Client: The target is Protein yippee-like, from Mesangiospermae.

Target sequence: MGRLFLINLEGDFYSCKHCRTHFALEDDVISRSFICRHGMAHLFDKVVNVTFGEKEERMMLSGLKTVVDIFCVACGSILGWRYEVVHEQNQKYKEGKFILEMFKVLGPADNLFLAVQEALAAGSDADD

Starting minibinder sequence: SDEETLRIALEGDPFPGRAAPAEELGRAVQLLLDNGYRDHAEQYARAMVEYMSPEDLEEIMAQFSPEFAALIRRLQ

Predicted structure:
């Protein structure tokens, strides 16, 4: 296995709940209106630092889709999927796009909170 | 199609492909109500109420029937 190179995202980002690996920017959210069995999911234009599973066909409420599961490249946590083939013309905007299940990730607000907490814990350096 | 969506919805799994857009869930609930499948409609509506914000629920309720809206409000 070769060396693991992780992309570091700047700004409002989503990251792995388990290992904090960065996945996606808030600016790349296409839709927040997906619901899965464990809560909300978001559709993203771009996702980084993931690996892909096998292609699978799934019958969704909107019809048949071909997807691949996506996994955190660092810890292997399953995160969601990427749409590979969408047959319905009115659904084609999903092709090549990514679903992240929100219960698997830390959002921008979570990451900001954690950064503040970490700064406070490390910041024995007093402010003026 | 409506027929295909209704058939899939009658399987009783709101998330047969692991996730659904809120508008697709709303359409499934409306189809179930229109065809008299109240228990199924309630099951799908509960999933929407559990996870959607009140603001997003109001937007969805505006797209469907008063019966749909009444169901959502009852479950809130």
């Amino acid at each position: 296995m070769g060396r693991l190179f992780l992309i570091n995202l700047e700004g409002d980002f989503y990251s792995c709940k388990h290992c904090r690996t960065h996945f996606a920017l808030e600016d790349d959210v296409i839709s927040r209106s997906f619901i899965c069995r464990h809560g909300m999911a978001h559709l993203f234009d771009k996702v980084v630092n993931v690996t892909f599973g096998e292609k699978e066909e799934r019958m969704m409420l909107s019809g048949l889709k071909t997807v691949v599961d996506i996994f955190c490249v660092a810890c292997g946590s399953i995160l969601g999927w990427r749409y590979e083939v969408v047959h319905e013309q009115n659904q084609k905007y999903k092709e090549g796009k990514f679903i992240l299940e929100m219960f698997k990730v830390l959002g921008p607000a979570d990451n900001l909170f954690l950064a503040v907490q970490e700064a406070l814990a490390a910041g024995s350096d007093a402010d003026d | 199609s409506d027929e295909e969506t209704l058939r899939i919805a009658l399987e009783g799994d709101p998330f047969p492909g692991r996730a659904a857009p809120a508008e697709e869930l709303g359409r499934a609930v409306q189809l179930l109500l229109d065809n008299g499948y109240r228990d199924h409609a309630e099951q799908y509506a509960r999933a929407m109420v559990e996870y959607m914000s009140p603001e997003d629920l109001e937007e969805i309720m505006a797209q469907f029937s008063p019966e749909f809206a009444a169901l959502i409000r009852r479950l809130q």

All structures and binding effects discussed here are computed predictions, not laboratory measurements. What does the binder swap A28Q do?

Consultant: The predicted effect is negative. Glutamine adds a longer, polar side chain to helix 2, but neither version has a reliable placement on the target, so contacts cannot explain the result. The starting design remains the template, the one on which new swaps are made.

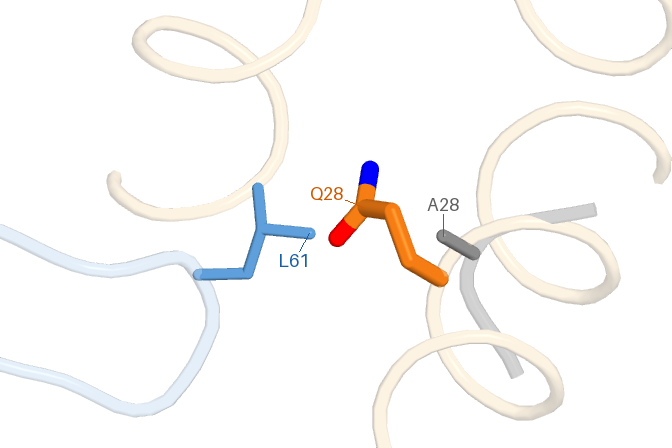
A28Q near target L61, with the old side chain in gray, the new one in orange and target residues in blue. Dashes in these pictures mark polar contacts in a single prediction; the description keeps to bonds found in a majority of the models.

Client: What about E4Y, A22L and M52H together?

Consultant: This variant is predicted to bind more weakly, so the template stays. The swaps sit in helix 1, helix 2 and a loop, respectively. The binding arrangement is still uncertain, leaving no contacts to interpret.

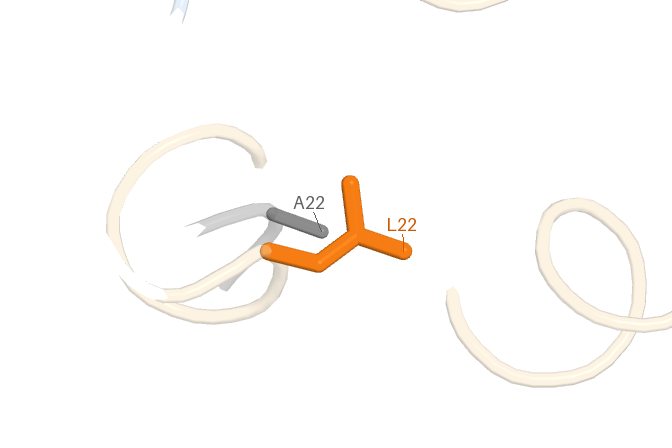
A22L with the designs overlaid and no target residue near enough to draw.

Client: And R18G?

Consultant: It comes out ahead in the prediction and becomes the template. The binder now has a defined placement, with loop residue G18 lightly touching target I35, C36, R37 and W81. Glycine has no side chain and allows unusual backbone angles, so it may let the loop settle where arginine fits poorly.

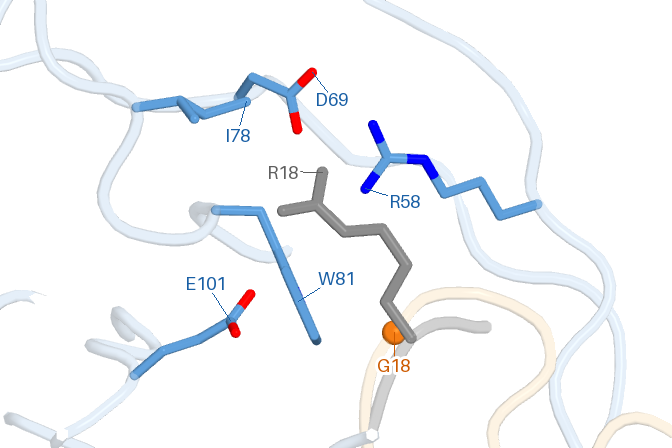
R18G with target R58, D69, I78, W81 and E101.

Client: How does E4Q with P14D and E24L fare?

Consultant: Predicted binding is weaker, and the template is unchanged. In helix 2, binder E24 forms a salt bridge with target K94 and hydrogen bonds with target S62 and Q91. Leucine rests against target L61 and S62 but cannot make those bonds, a plausible cost. Binder positions 4 and 14 make only glancing contacts before and after.

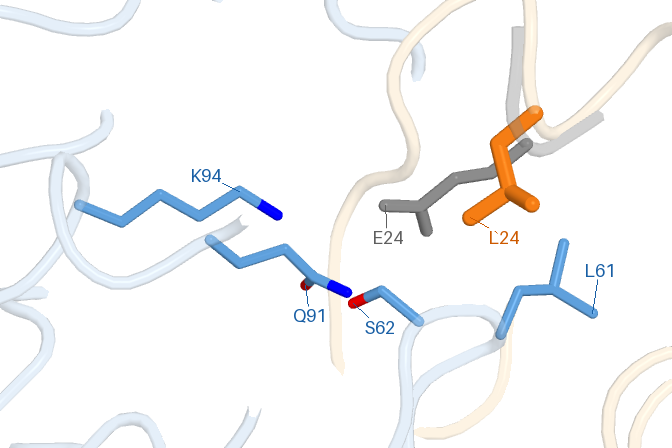
E24L with target L61, S62, Q91 and K94.

Client: What happens with D13Q, P21S and Y51F?

Consultant: The predicted effect is positive, and all three enter the template. Loop position 13 gives up its salt bridge with target R37, while position 21 in strand 1 still lies against target F34. In helix 3, F51 meets target I35, H38, G39 and M40 as tyrosine does, and binder A20 gains contact with target L61. A ring without the hydroxyl may suit its patch better, but the contacts single out no swap.

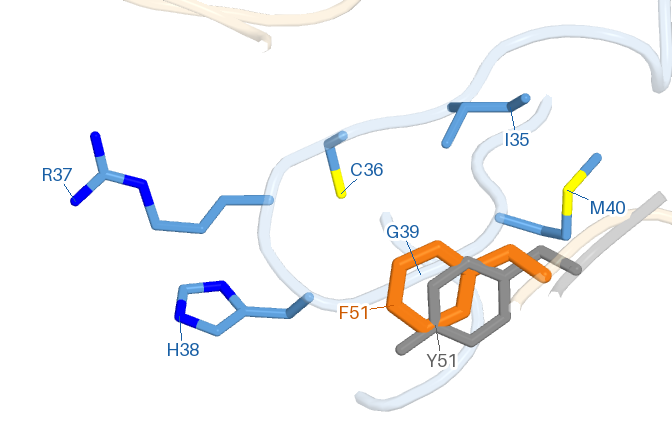
Y51F beside the target stretch from I35 to M40.

Client: What about G18W, S21M and F51Y?

Consultant: That variant falls far behind in the prediction and is dropped. It has no dependable placement, so the template's contacts with target F34 and around target I35 can no longer be traced. Tryptophan may crowd the loop at position 18, although the other swaps could contribute.

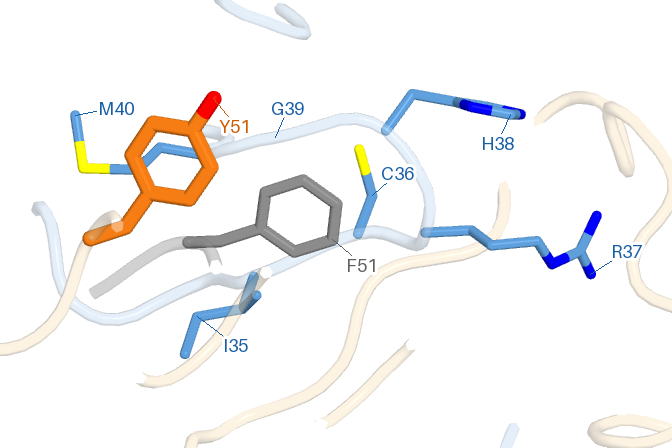
F51Y beside target I35 through M40.

Client: And T5M, P16W, S21M and F51Q?

Consultant: Predicted binding is weaker, so the template holds. Binder M5 in helix 1 makes fuller contact with target L61, W16 in the loop only grazes target M59, and M21 stays against target F34. Binder Q51 keeps contact with target I35 but trades the ring's broad coverage for hydrogen bonds to the backbone of target R37 and G39. That may be a poor exchange, though binder E24 also loses its bond to target Q91.

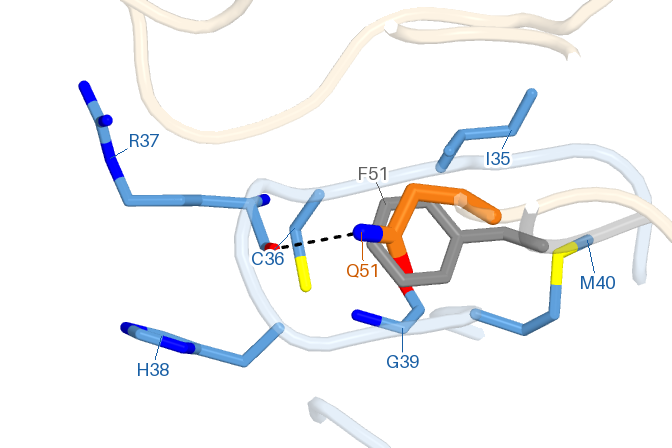
F51Q with target I35 through M40.

Client: What comes of A19D, A20I, E24T and L25V?

Consultant: The predicted effect is strongly negative, and none is kept. The variant has no convincing position on the target. In the template's strand 1, A19 sits against target C36 and W81 while A20 pairs its backbone with target I35, which binder L25 also touches. Added charge and bulk may disrupt that strand, and threonine cannot supply the salt bridge to target K94.

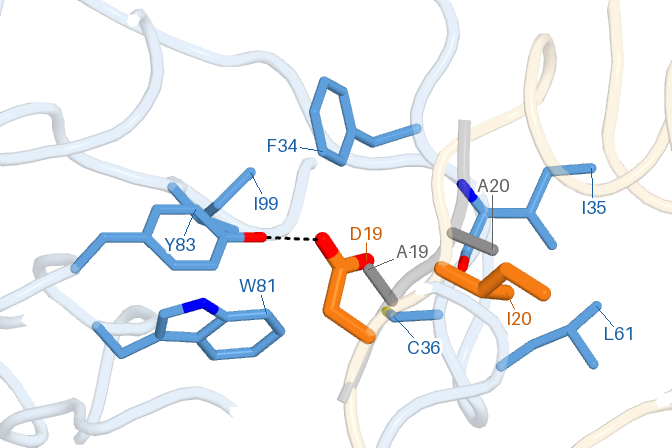
A19D and A20I with target residues including F34, I35, C36, L61 and W81.

Client: What does F15L do alone?

Consultant: Predicted binding is essentially unchanged, so the template keeps F15. This loop phenylalanine lies against target I35, C36 and R37. Leucine retains I35 and C36, and binder A19 picks up target F34. A smaller hydrophobic side chain seems adequate here.

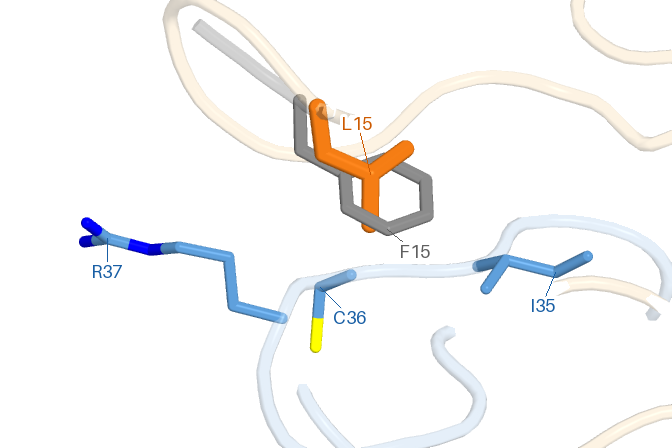
F15L with target I35, C36 and R37.

Client: And G18R?

Consultant: It is predicted to bind much more weakly, so glycine stays. Where G18 only brushes the surface, arginine leans on target W81 and forms a salt bridge with target D69, but also brings its positive charge near target R58. Binder A20 loses target L61, and binder E24 loses its bond to target Q91, while other contacts appear. Repulsion and a shifted fit probably outweigh the gains.

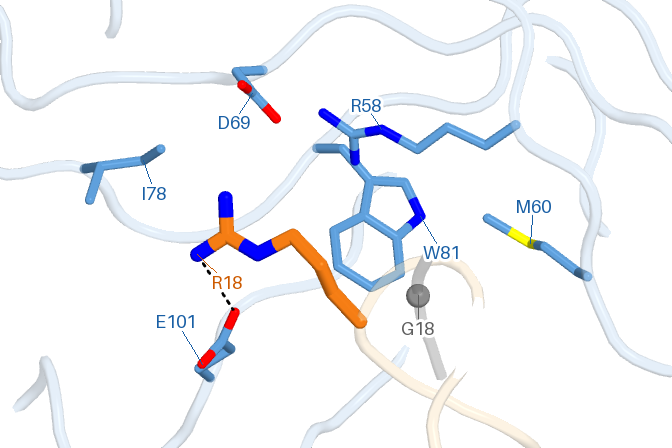
G18R with target residues including R58, M60, D69 and W81.

Client: What about G18E with A28V?

Consultant: The pair comes out behind in the prediction and is set aside. Binder E18 settles against target M60, but V28 lacks alanine's contact with target L61, and binder E24 loses contacts with target S62 and Q91. This hints that size matters at position 18 as well as charge, though A28V could be responsible.

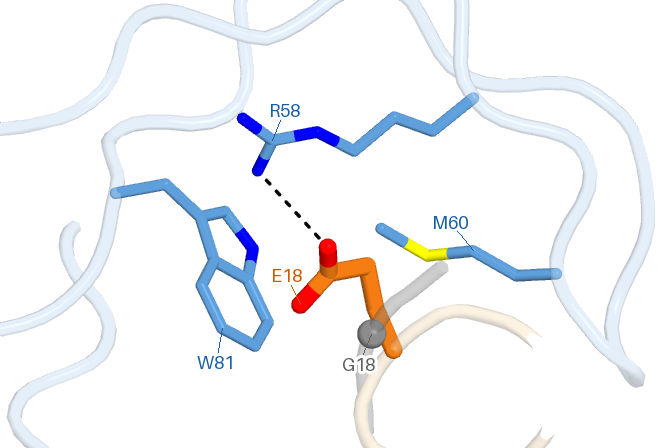
G18E with target R58, M60 and W81.

Client: How do F15Q, E24L and A28M fare?

Consultant: Predicted binding is far weaker, leaving the template as it is. No trustworthy binding arrangement emerges. The swaps put a polar group where phenylalanine meets target I35, remove the charge facing target K94 and add bulk beside target L61. Any of these could contribute.

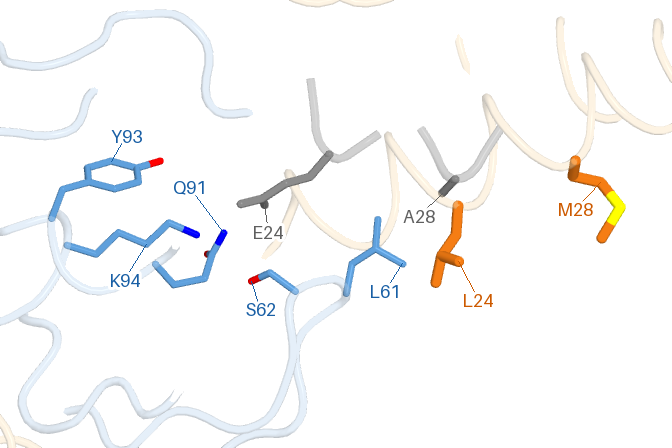
E24L and A28M, with the designs overlaid, near target L61, S62, Q91, Y93 and K94.

Client: What happens with I8R and Y44H?

Consultant: This variant is predicted to bind more tightly and becomes the template. In helix 1, R8 preserves isoleucine's contacts with target M59 and L61, reaches target G63 and hydrogen bonds to the backbone of L61. Arginine's greasy stem and polar tip plausibly suit that surface. The swaps are not separated, however, and the gain comes even though position 44 in helix 3 leaves target L61 and binder E24 and L25 shed contacts.

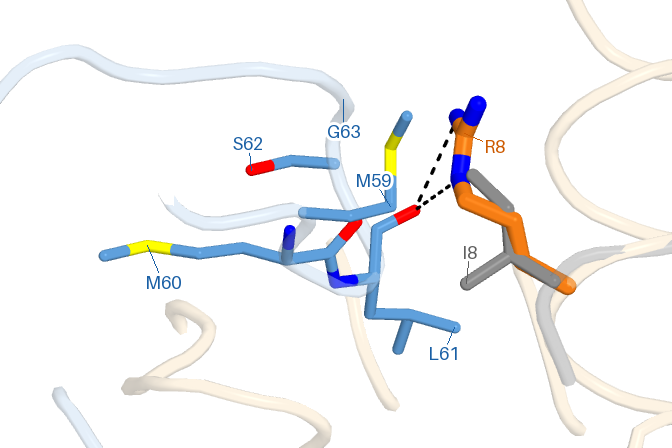
I8R beside target M59 through G63.

Client: And P14L, G17W, A20L and M52L?

Consultant: They land far behind in the prediction and are discarded. The binder's placement becomes uncertain. In the template, P14 and G17 skim the target, A20 pairs with the backbone of target I35, and M52 rests against that same residue. Replacing proline and glycine may reshape the loop, and leucine may crowd the strand.

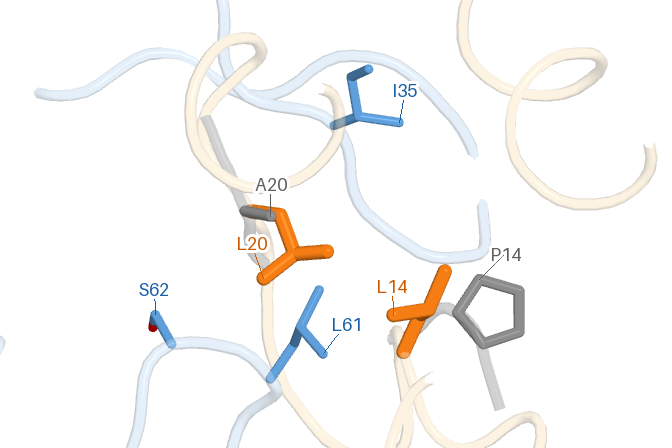
A20L and P14L with target I35, L61 and S62.

Client: What about R8W, G17W, A20K and E24H?

Consultant: The predicted effect is strongly negative, so the template stands. No clear docking arrangement remains. The swaps remove the arginine that bonds to target L61 and the glutamate that pairs with target K94, while enlarging two small residues. Their individual effects cannot be separated.

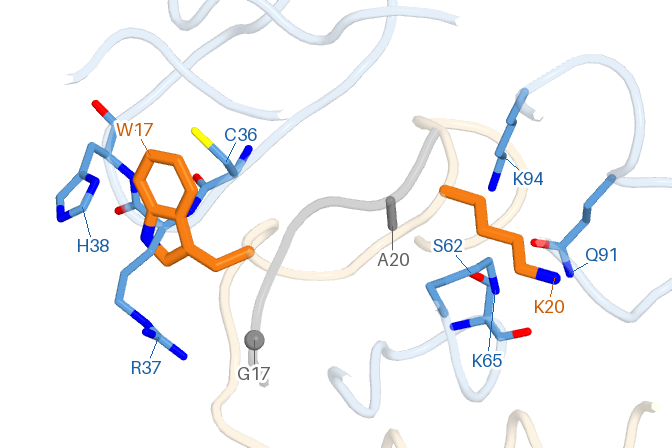
G17W and A20K, with the designs overlaid, near target residues including C36, R37, H38, S62 and K94.

Client: What does A22P with F51Y do?

Consultant: Predicted binding is much weaker, and neither swap is kept. In helix 2, A22 forms a backbone hydrogen bond with target S33. Proline still touches S33, but the bond is gone, consistent with its lack of a backbone NH. Binder Y51 keeps target I35 and G39 but loses H38 and M40. Either loss could outweigh the contacts gained elsewhere, which include a bond from binder D56 to target S33.

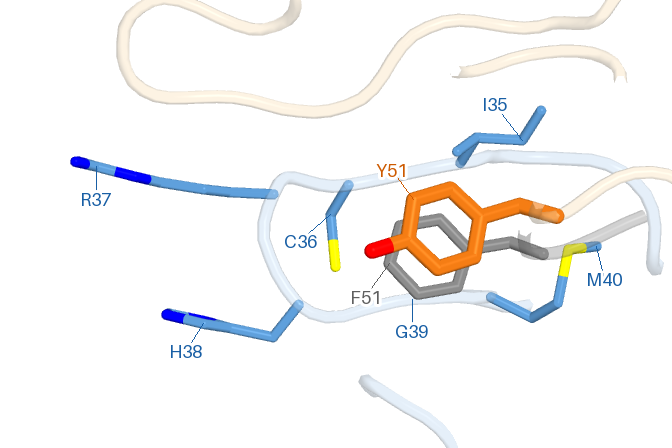
F51Y with target I35 through M40.

Client: And E4Q, Q30E, E50K and I60L?

Consultant: The variant comes out ahead in the prediction and is the new template. These positions, in helices 1 through 4 respectively, have no lasting target contact before or after. Binder L25 gains contact with target L61, so an indirect adjustment is possible, but the contacts do not really explain the result.

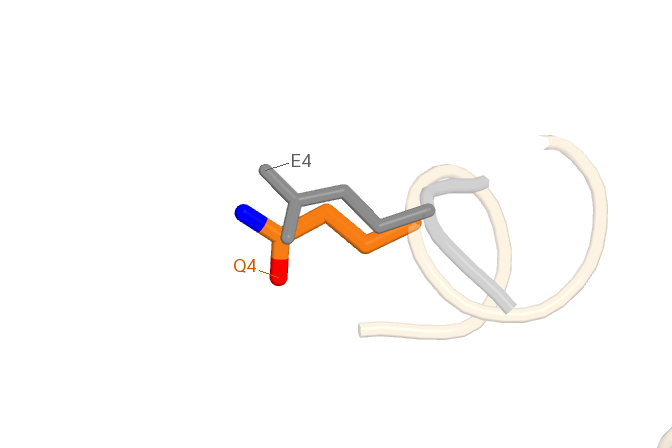
E4Q, with no target residue near enough to draw.

Client: How about R8Q, A9L and G17N?

Consultant: That combination is predicted to bind far more weakly and is not carried forward. Binder R8 lies along target M59, L61 and G63 and bonds to the backbone of target M60 and L61, whereas glutamine hardly reaches that stretch. Binder L9 fits more closely against target L61, and N17 makes only light contact. Losing arginine's hold is a likely cause, though losing glycine's flexibility may matter too.

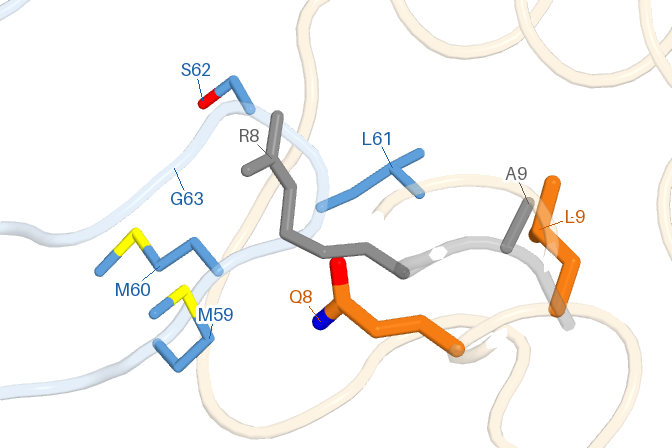
R8Q and A9L beside target M59 through G63.

Client: What happens with Q13D, F15L and P66G?

Consultant: Predicted binding is stronger, making this the template. Binder D13 regains the salt bridge with target R37. Binder L15 covers target I35, C36 and R37 as phenylalanine does, and its backbone now bonds to R37. Nearby, binder P16 meets target M60 and L61, and G17 pairs its backbone with target M59, although binder A20 and L25 leave L61. Position 66 in helix 5 has no stable target contact either way. The loop may be better seated, but no single swap can take the credit.

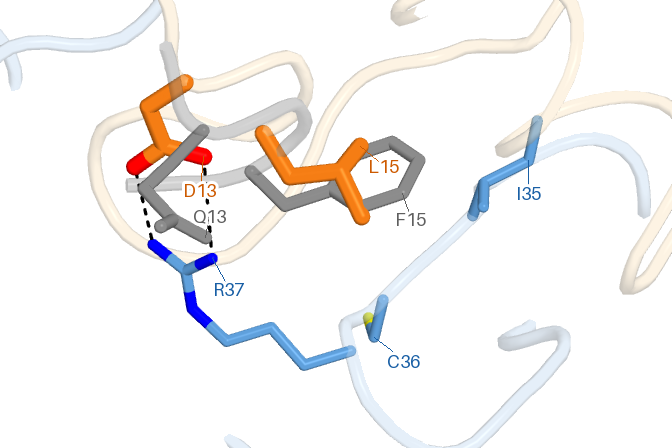
F15L and Q13D with target I35, C36 and R37.

Client: Which design is best overall?

Consultant: The current template, which is predicted to bind far more tightly than the start and has a confidently modelled interface. It carries E4Q, I8R, F15L, R18G, P21S, Q30E, Y44H, E50K, Y51F, I60L and P66G.

Final sequence: SDEQTLRRALEGDPLPGGAASAEELGRAVELLLDNGYRDHAEQHARAMVKFMSPEDLEELMAQFSGEFAALIRRLQ

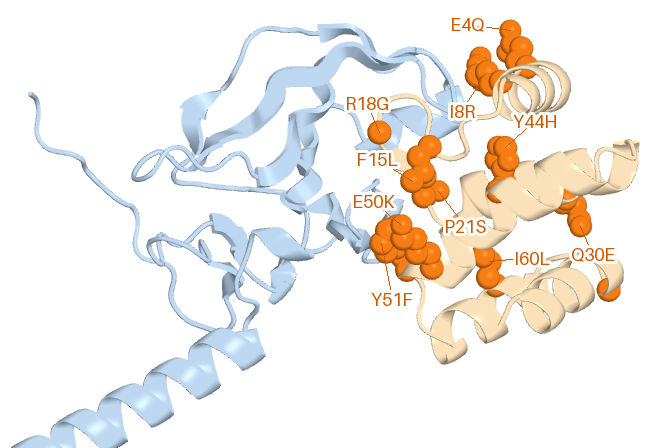
The whole final complex, with the target in pale blue, the binder in pale orange and side chains that differ from the start as orange spheres.

Client: What does this target want from a binder?

Consultant: The predictions favor a close backbone fit made by small residues. Glycine at binder position 18 has the clearest support, from single swaps in both directions. Around it, binder G17, A20 and A22 form backbone hydrogen bonds with target M59, I35 and S33, respectively, while binder A19 and S21 rest on target W81 and F34.

They also favor phenylalanine at binder position 51 against the target stretch from I35 to M40, supported by binder M52, and leucine or phenylalanine at position 15. Charge appears useful where it has a partner: binder R8 with the backbone of target L61, binder E24 with target K94, and possibly binder D13 with target R37. Binder P16 and A28 add nonpolar contact with target L61. Most of these preferences come from grouped swaps and are less certain.

The predictions argue against larger side chains at binder positions 17 through 20 or 28, proline at 22, tyrosine or glutamine at 51, and giving up R8 or E24.